Designing a nanobody against a Streptomyces WYL domain

The target was a WYL domain-containing protein from Streptomyces, possibly just one domain of it.

Target sequence: MSAQAWPFRATVTLHESAAAVADRVWPGMGVLEPLDDHSCLLHLGADNPRDLAWMITSVDADFSLTEAPPELAEALRAQAVRCLTAVRET

Starting nanobody, numbered sequentially along the chain: DVQLVESGGGLVQAGGSLRVSCAASGRTFSTWVLGWFRQAPGKEREFVAAIFLVTGNTYYADSVKGRFTISRDSAKNTVYLQMNSLKPEDTAVYYCAALDSFAGGLDNAPDNVDYWGQGTQVTVSS

All structures and binding effects here were predicted by computation, not measured.

The first round tried T55I+N57V in the binder's CDR2, where Thr55 and Asn57 both hydrogen-bonded to the target's Glu33 and packed against it. Predicted affinity decreased, and the variant had no reliable pose. Neither isoleucine nor valine can donate a side-chain hydrogen bond, so the glutamate was probably left without its partners.

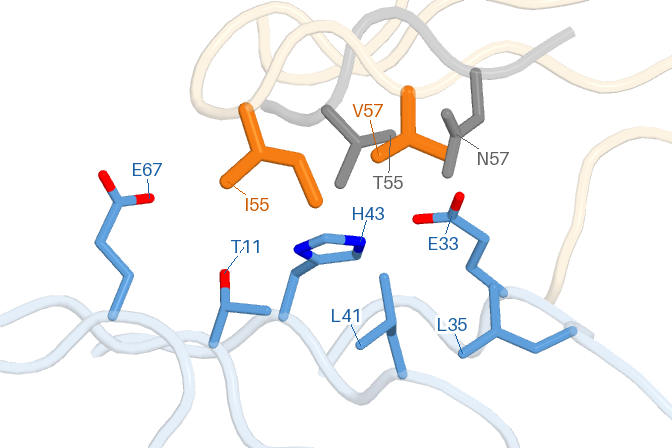
T55I+N57V near target Glu33, Leu35 and His43, with old side chains in gray, new ones in orange and target residues in blue. In every panel, a dashed line is a polar contact in that particular model; the description keeps to bonds found in a majority of the models.

Round two made R27I+S30G+Y59K. In CDR1, Arg27 grazed the target's Ser2 and Ser30 its Trp6. In CDR2, Tyr59 lay against target Glu33 and Pro34, hydrogen-bonding to the glutamate and the proline's backbone. The variant ranked lower than the parent, the best design so far, and its placement was uncertain. Losing the ring may have hurt, though three mutations shared the result.

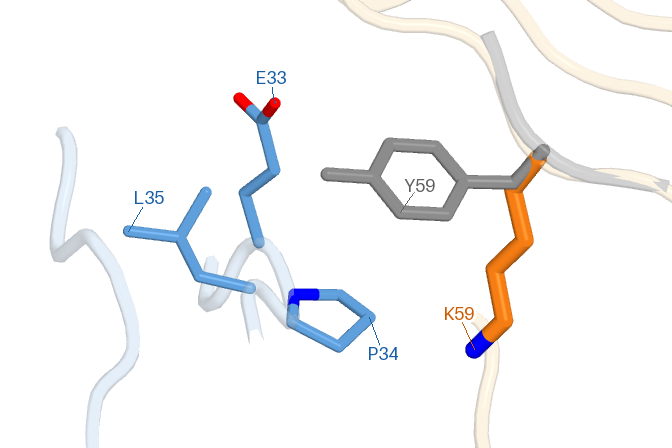
Y59K laid onto the parent's pose, beside target Glu33, Pro34 and Leu35.

Next came R27Q+W32L+F102S. Besides the lightly touching Arg27, this replaced CDR1's Trp32, which packed against target Arg9, Val31, His43 and Leu44, and CDR3's Phe102, which rested on Val31 and made a backbone hydrogen bond with Gly30. The modelled interaction got weaker, with no dependable binding geometry. Shrinking two aromatics plausibly removed too much buried surface.

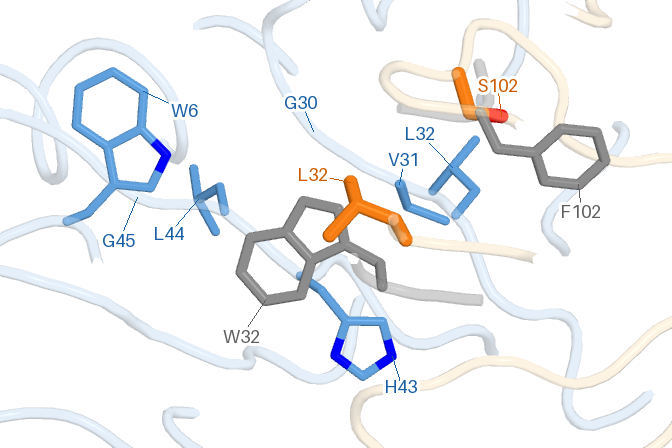
W32L and F102S with target Trp6, Val31, His43 and Leu44.

In round four, F52K+F102W+A103W changed Phe102 along with CDR2's Phe52, which lay across target Val31, Leu32 and Glu33, and Ala103, which touched target Val25 and Trp26. It came out behind in the prediction and could not be placed with confidence. Lysine may have suited the partly hydrophobic patch poorly, or the tryptophans may have lacked room.

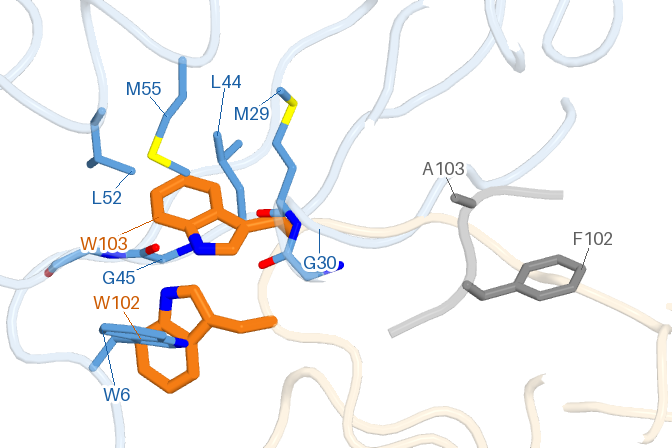
F102W and A103W laid onto the parent's pose, near target Trp6, Met29, Gly30 and Leu44.

Round five tested Y59F alone, removing the hydroxyl from the tyrosine that contacted target Glu33 and Pro34. Predicted affinity increased, and this became the parent. Phe59 kept the packing on both residues without either hydrogen bond. The ring was apparently the useful part, and the hydroxyl's bonds may not have repaid the cost of shedding water.

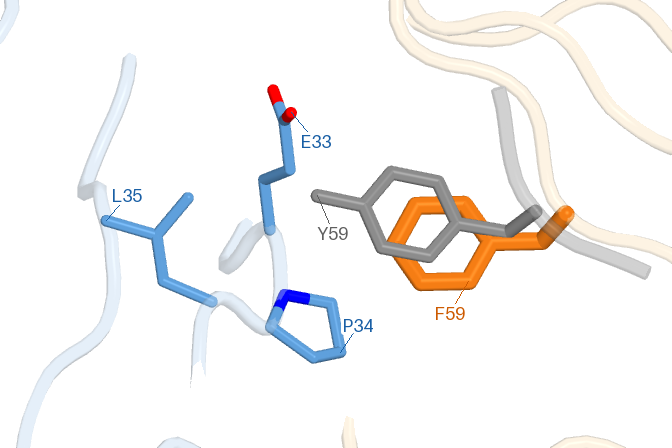
Y59F beside target Glu33, Pro34 and Leu35.

F29S+N57K followed. CDR1's Phe29 had packed on the target's Ala5, while Asn57 bonded to Glu33. The pair ranked far lower and gave no trustworthy pose. A lysine near a glutamate might form a salt bridge, but any such benefit failed to offset the combined changes.

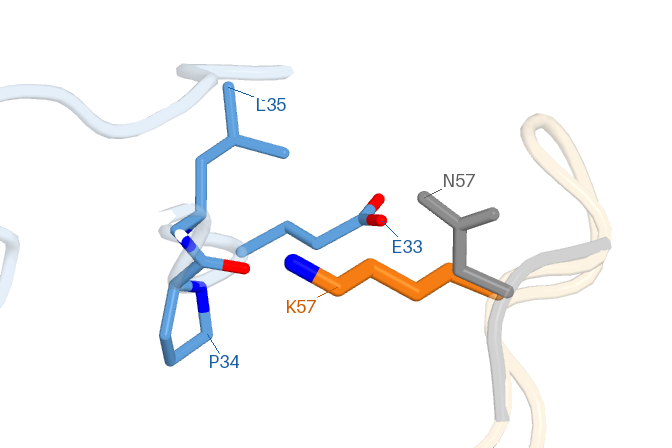
N57K laid onto the parent's pose, near target Glu33, Pro34 and Leu35.

Round seven changed the same two residues, with their contacts to target Ala5 and Glu33, through F29Q+N57R. The prediction was for sharply impaired binding, again without a clear pose. Both rounds made position 29 polar and position 57 long and positive, so they could not show which change cost more.

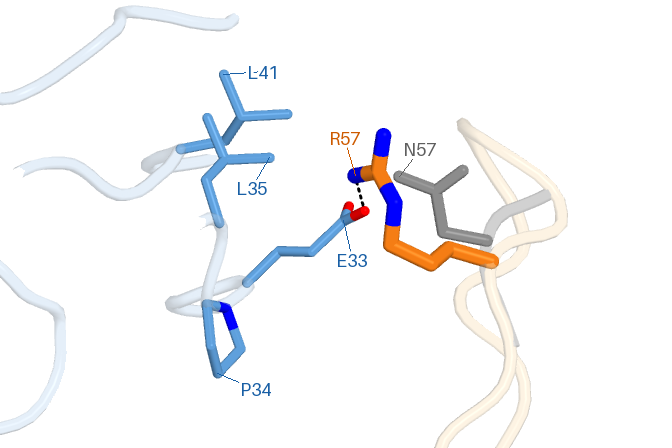
N57R with target Glu33, Pro34, Leu35 and Leu41.

Round eight introduced F52L+F102P+A103P. In this parent, Phe52 packed on target Leu32 and Glu33, Phe102 sat on Val31 with a backbone hydrogen bond to Leu32, and Ala103 brushed Ala22 and Leu32. The modelled interaction got much weaker, and the binder's position was unresolved. Proline restricts the backbone and has no amide hydrogen, so two in a row may have distorted CDR3 just as two rings were lost.

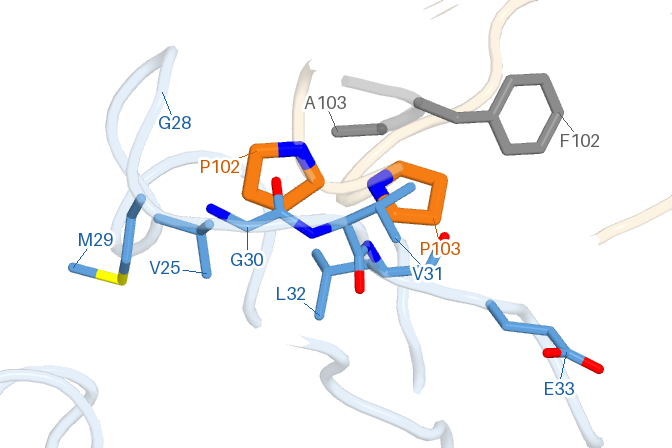
F102P and A103P laid onto the parent's pose, along target Gly30, Val31, Leu32 and Glu33.

W32H+N57I then altered the tryptophan lying against target Arg9, Val31, His43 and Leu44, and the asparagine bonded to Glu33. Predicted affinity fell steeply, leaving no credible pose. Histidine probably covered less of the tryptophan's patch, while isoleucine gave up the hydrogen bond.

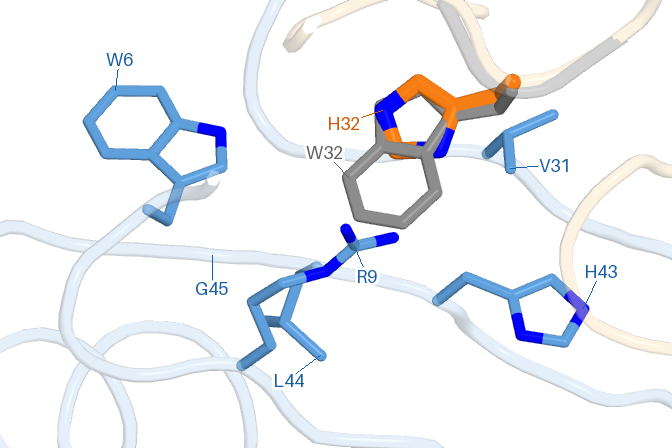
W32H laid onto the parent's pose, among target Arg9, Val31, His43 and Leu44.

Round ten combined F29W+F52L+S101T. Phe29 had rested on target Ala5 and Phe52 on Leu32 and Glu33, while CDR3's Ser101 skimmed Gly30 and Val31. The variant came out far behind in the prediction, its placement doubtful. F52L had now appeared in two large losses, consistent with a need for a flat ring there, though it was never tested alone.

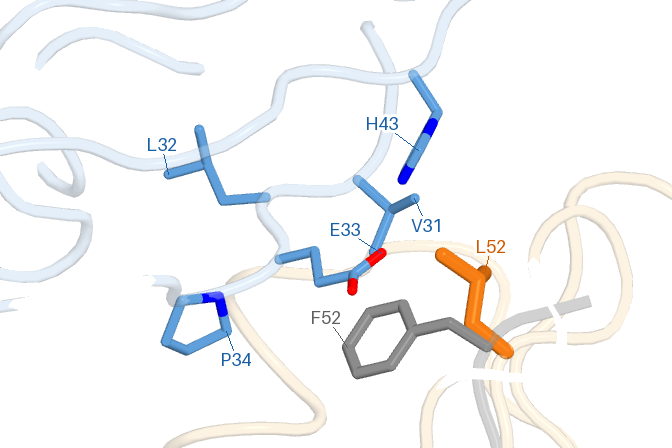
F52L laid onto the parent's pose, by target Val31, Leu32, Glu33 and His43.

The single mutation T28I changed a CDR1 residue with no consistent target contact. It ranked lower and yielded no reliable pose. The contacts did not explain this, though an effect on the loop's shape was possible.

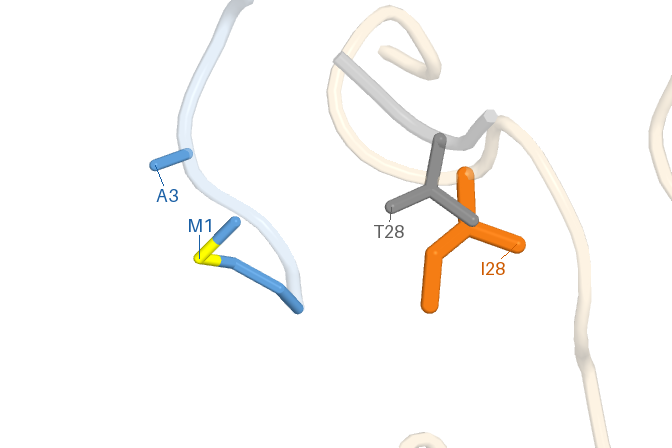
T28I near target Met1 and Ala3.

Round twelve paired F59D+S101T, replacing the ring on target Glu33 and Pro34 and the serine at the edge of Gly30 and Val31. The modelled interaction weakened greatly, and no convincing arrangement emerged. Aspartate likely both sacrificed the packing and repelled Glu33, although S101T could have contributed.

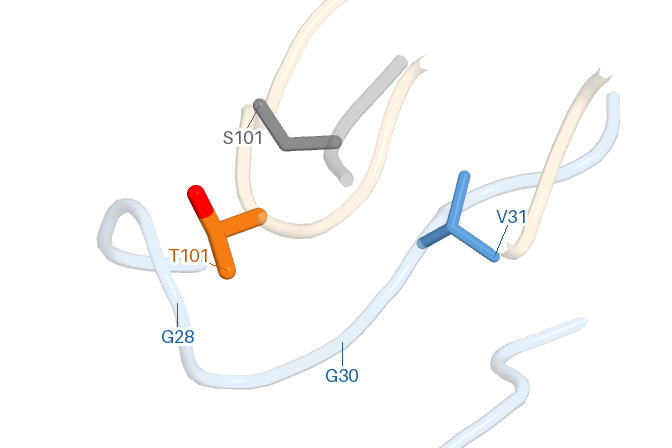
S101T laid onto the parent's pose, near target Gly28, Gly30 and Val31.

With G26K+F59T, the same ring on Glu33 and Pro34 was exchanged together with CDR1's Gly26, which had no lasting contact. Predicted affinity decreased sharply, and the pose was uncertain. Every variant without an aromatic at position 59 had lost ground, suggesting that the ring mattered, but each also carried other mutations.

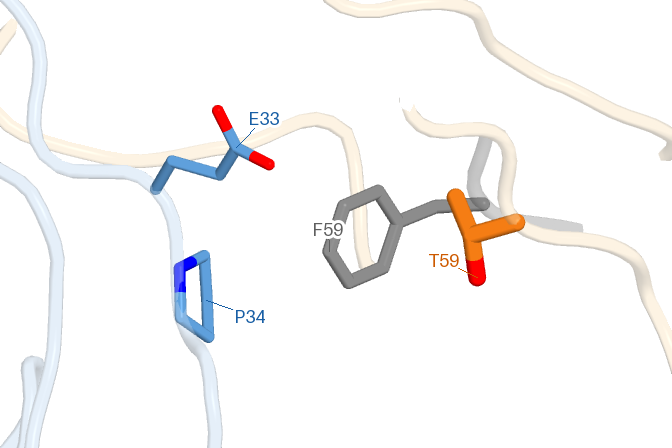
F59T beside target Glu33 and Pro34.

Round fourteen tried S30T, at a serine that made no steady contact in this parent. The prediction was essentially unchanged, so the parent stayed. Thr30 did pack against the target's Gln4, but that contact evidently added little.

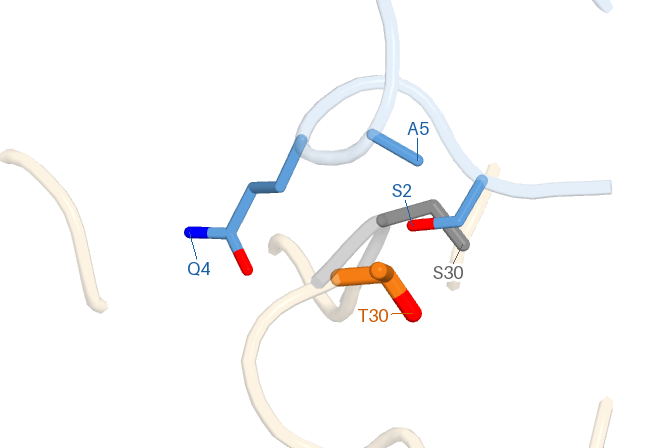
S30T near target Ser2, Gln4 and Ala5, with the old binder laid onto the new pose.

G104A+Y115L changed two CDR3 residues: Gly104, which grazed target Ala22, and Tyr115, which had no regular contact. The pair was predicted to improve binding and was carried forward. The pose shifted, with Ala104 packing on target Pro34 and Phe52 gaining His43, while Phe102 lost its backbone bond to Leu32. Leu115 made no steady contact. Alanine's methyl may have supplied packing and stiffened the loop, but neither mutation was isolated.

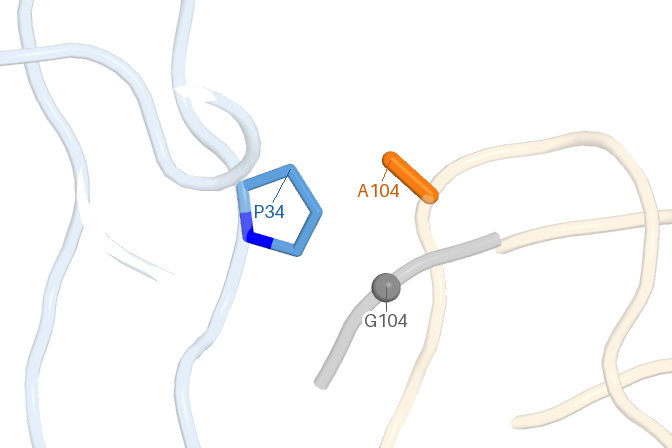
G104A by target Pro34, with the old binder laid onto the new pose.

Round sixteen made F29P+S30T+D100G. Phe29 now packed on target Ala3, Ser30 brushed the stretch from Ser2 to Ala5, and CDR3's Asp100 lightly touched Gly30 and Val31. The variant ranked lower. Pro29 still packed on Ala3, but Thr30 only grazed Ala5 and Arg9, and Gly100 only Val31. The proline may have held CDR1 in a less suitable shape.

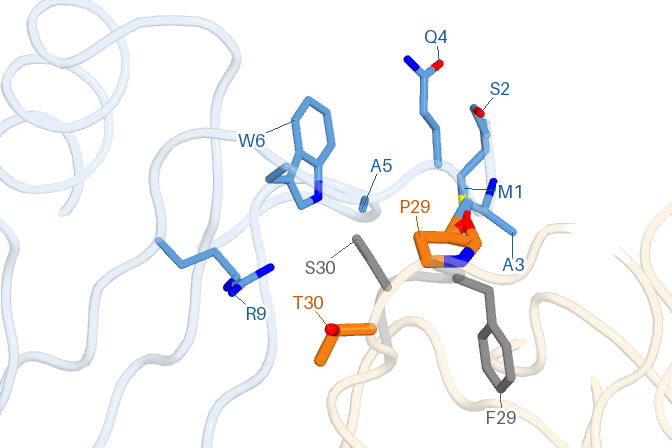
F29P and S30T along the target's Met1 to Trp6 and Arg9.

S30T+D100G+G105D changed the same lightly touching Ser30 and Asp100, plus CDR3's Gly105, which had no stable contact. It came out ahead in the prediction and became the parent. Thr30 formed backbone-to-backbone hydrogen bonding with target Gln4, bonded to the backbone of Trp6 and packed against that residue. Gly100 remained marginal, Asp105 made no steady contact, and Asn57 lost its packing on Glu33 but kept the hydrogen bond. The new grip on the target's N-terminal loop probably helped. Since S30T had been neutral alone and part of a loss in the previous round, any benefit seemed to depend on its surroundings.

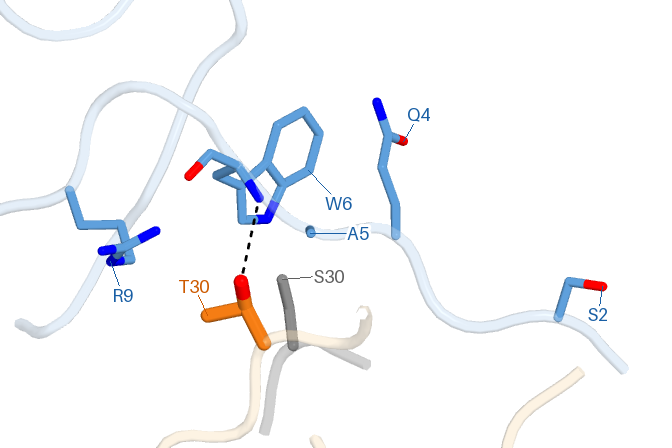
S30T with target Gln4, Ala5, Trp6 and Arg9.

Round eighteen tried L99F+G100F in CDR3, where Leu99 just reached target Val31 and Gly100 skimmed Gly30 and Val31. The modelled interaction got far weaker. Phe99 still only grazed Val31, Phe100 packed on Ala3, and Phe102 gained a backbone bond to Gly30, but Thr30 lost its bonds and packing with Gln4 and Trp6. The added bulk may have pushed the target's N-terminal loop away from CDR1.

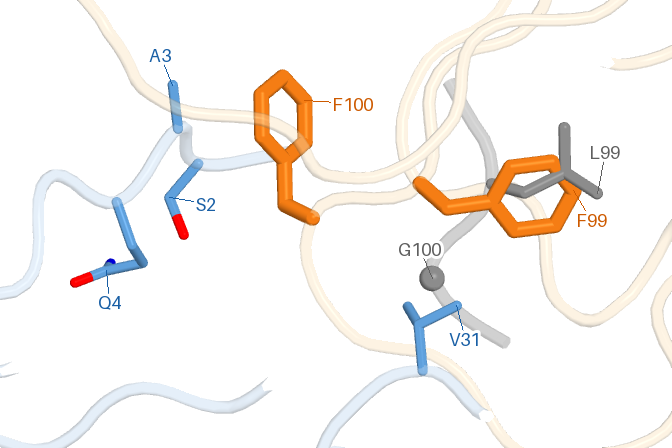
L99F and G100F near target Ala3, Gln4 and Val31, with the old binder laid onto the new pose.

The best design was therefore the one from round seventeen, carrying S30T+Y59F+D100G+G104A+G105D+Y115L. It ranked far higher than the start and had a confidently predicted interface.

Final sequence: DVQLVESGGGLVQAGGSLRVSCAASGRTFTTWVLGWFRQAPGKEREFVAAIFLVTGNTFYADSVKGRFTISRDSAKNTVYLQMNSLKPEDTAVYYCAALGSFAADLDNAPDNVDLWGQGTQVTVSS

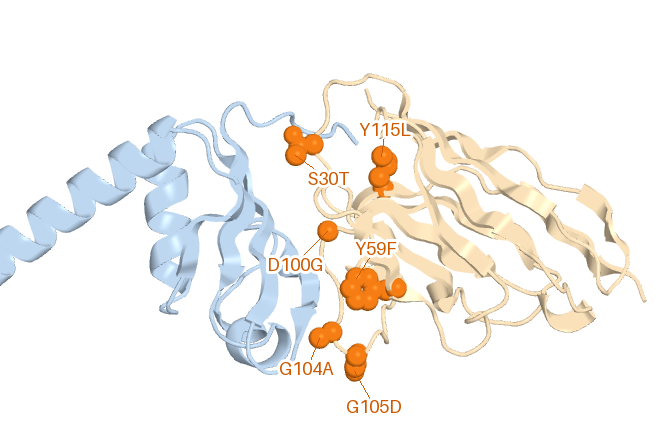
The final complex, with the target in pale blue, the binder in pale orange and side chains that differ from the start as orange spheres.

The predictions favored aromatic packing along the target's strands: binder Trp32 against Arg9, Val31, His43 and Leu44, and Phe52 across Val31 to Glu33 and His43, with Val54 also on His43. Target Pro34 drew nonpolar partners in Phe59, Phe102 and Ala104, and phenylalanine beat tyrosine at position 59. Target Glu33 was best served by the small, neutral hydrogen-bond donors Thr55 and Asn57. At the target's N-terminus, the favored design had Thr30 bonded to the backbone of Gln4 and Trp6, Val2 and Phe29 on Ala3, and Leu115 on Met1.

The predictions disfavored variants that replaced the interface rings with nonaromatic or smaller residues, put hydrophobic or long positive side chains at position 57, introduced prolines into the contacting loops, or added bulk at positions 99 and 100. Most of those mutations came in combinations, so these warnings apply more firmly to the patterns than to any single substitution.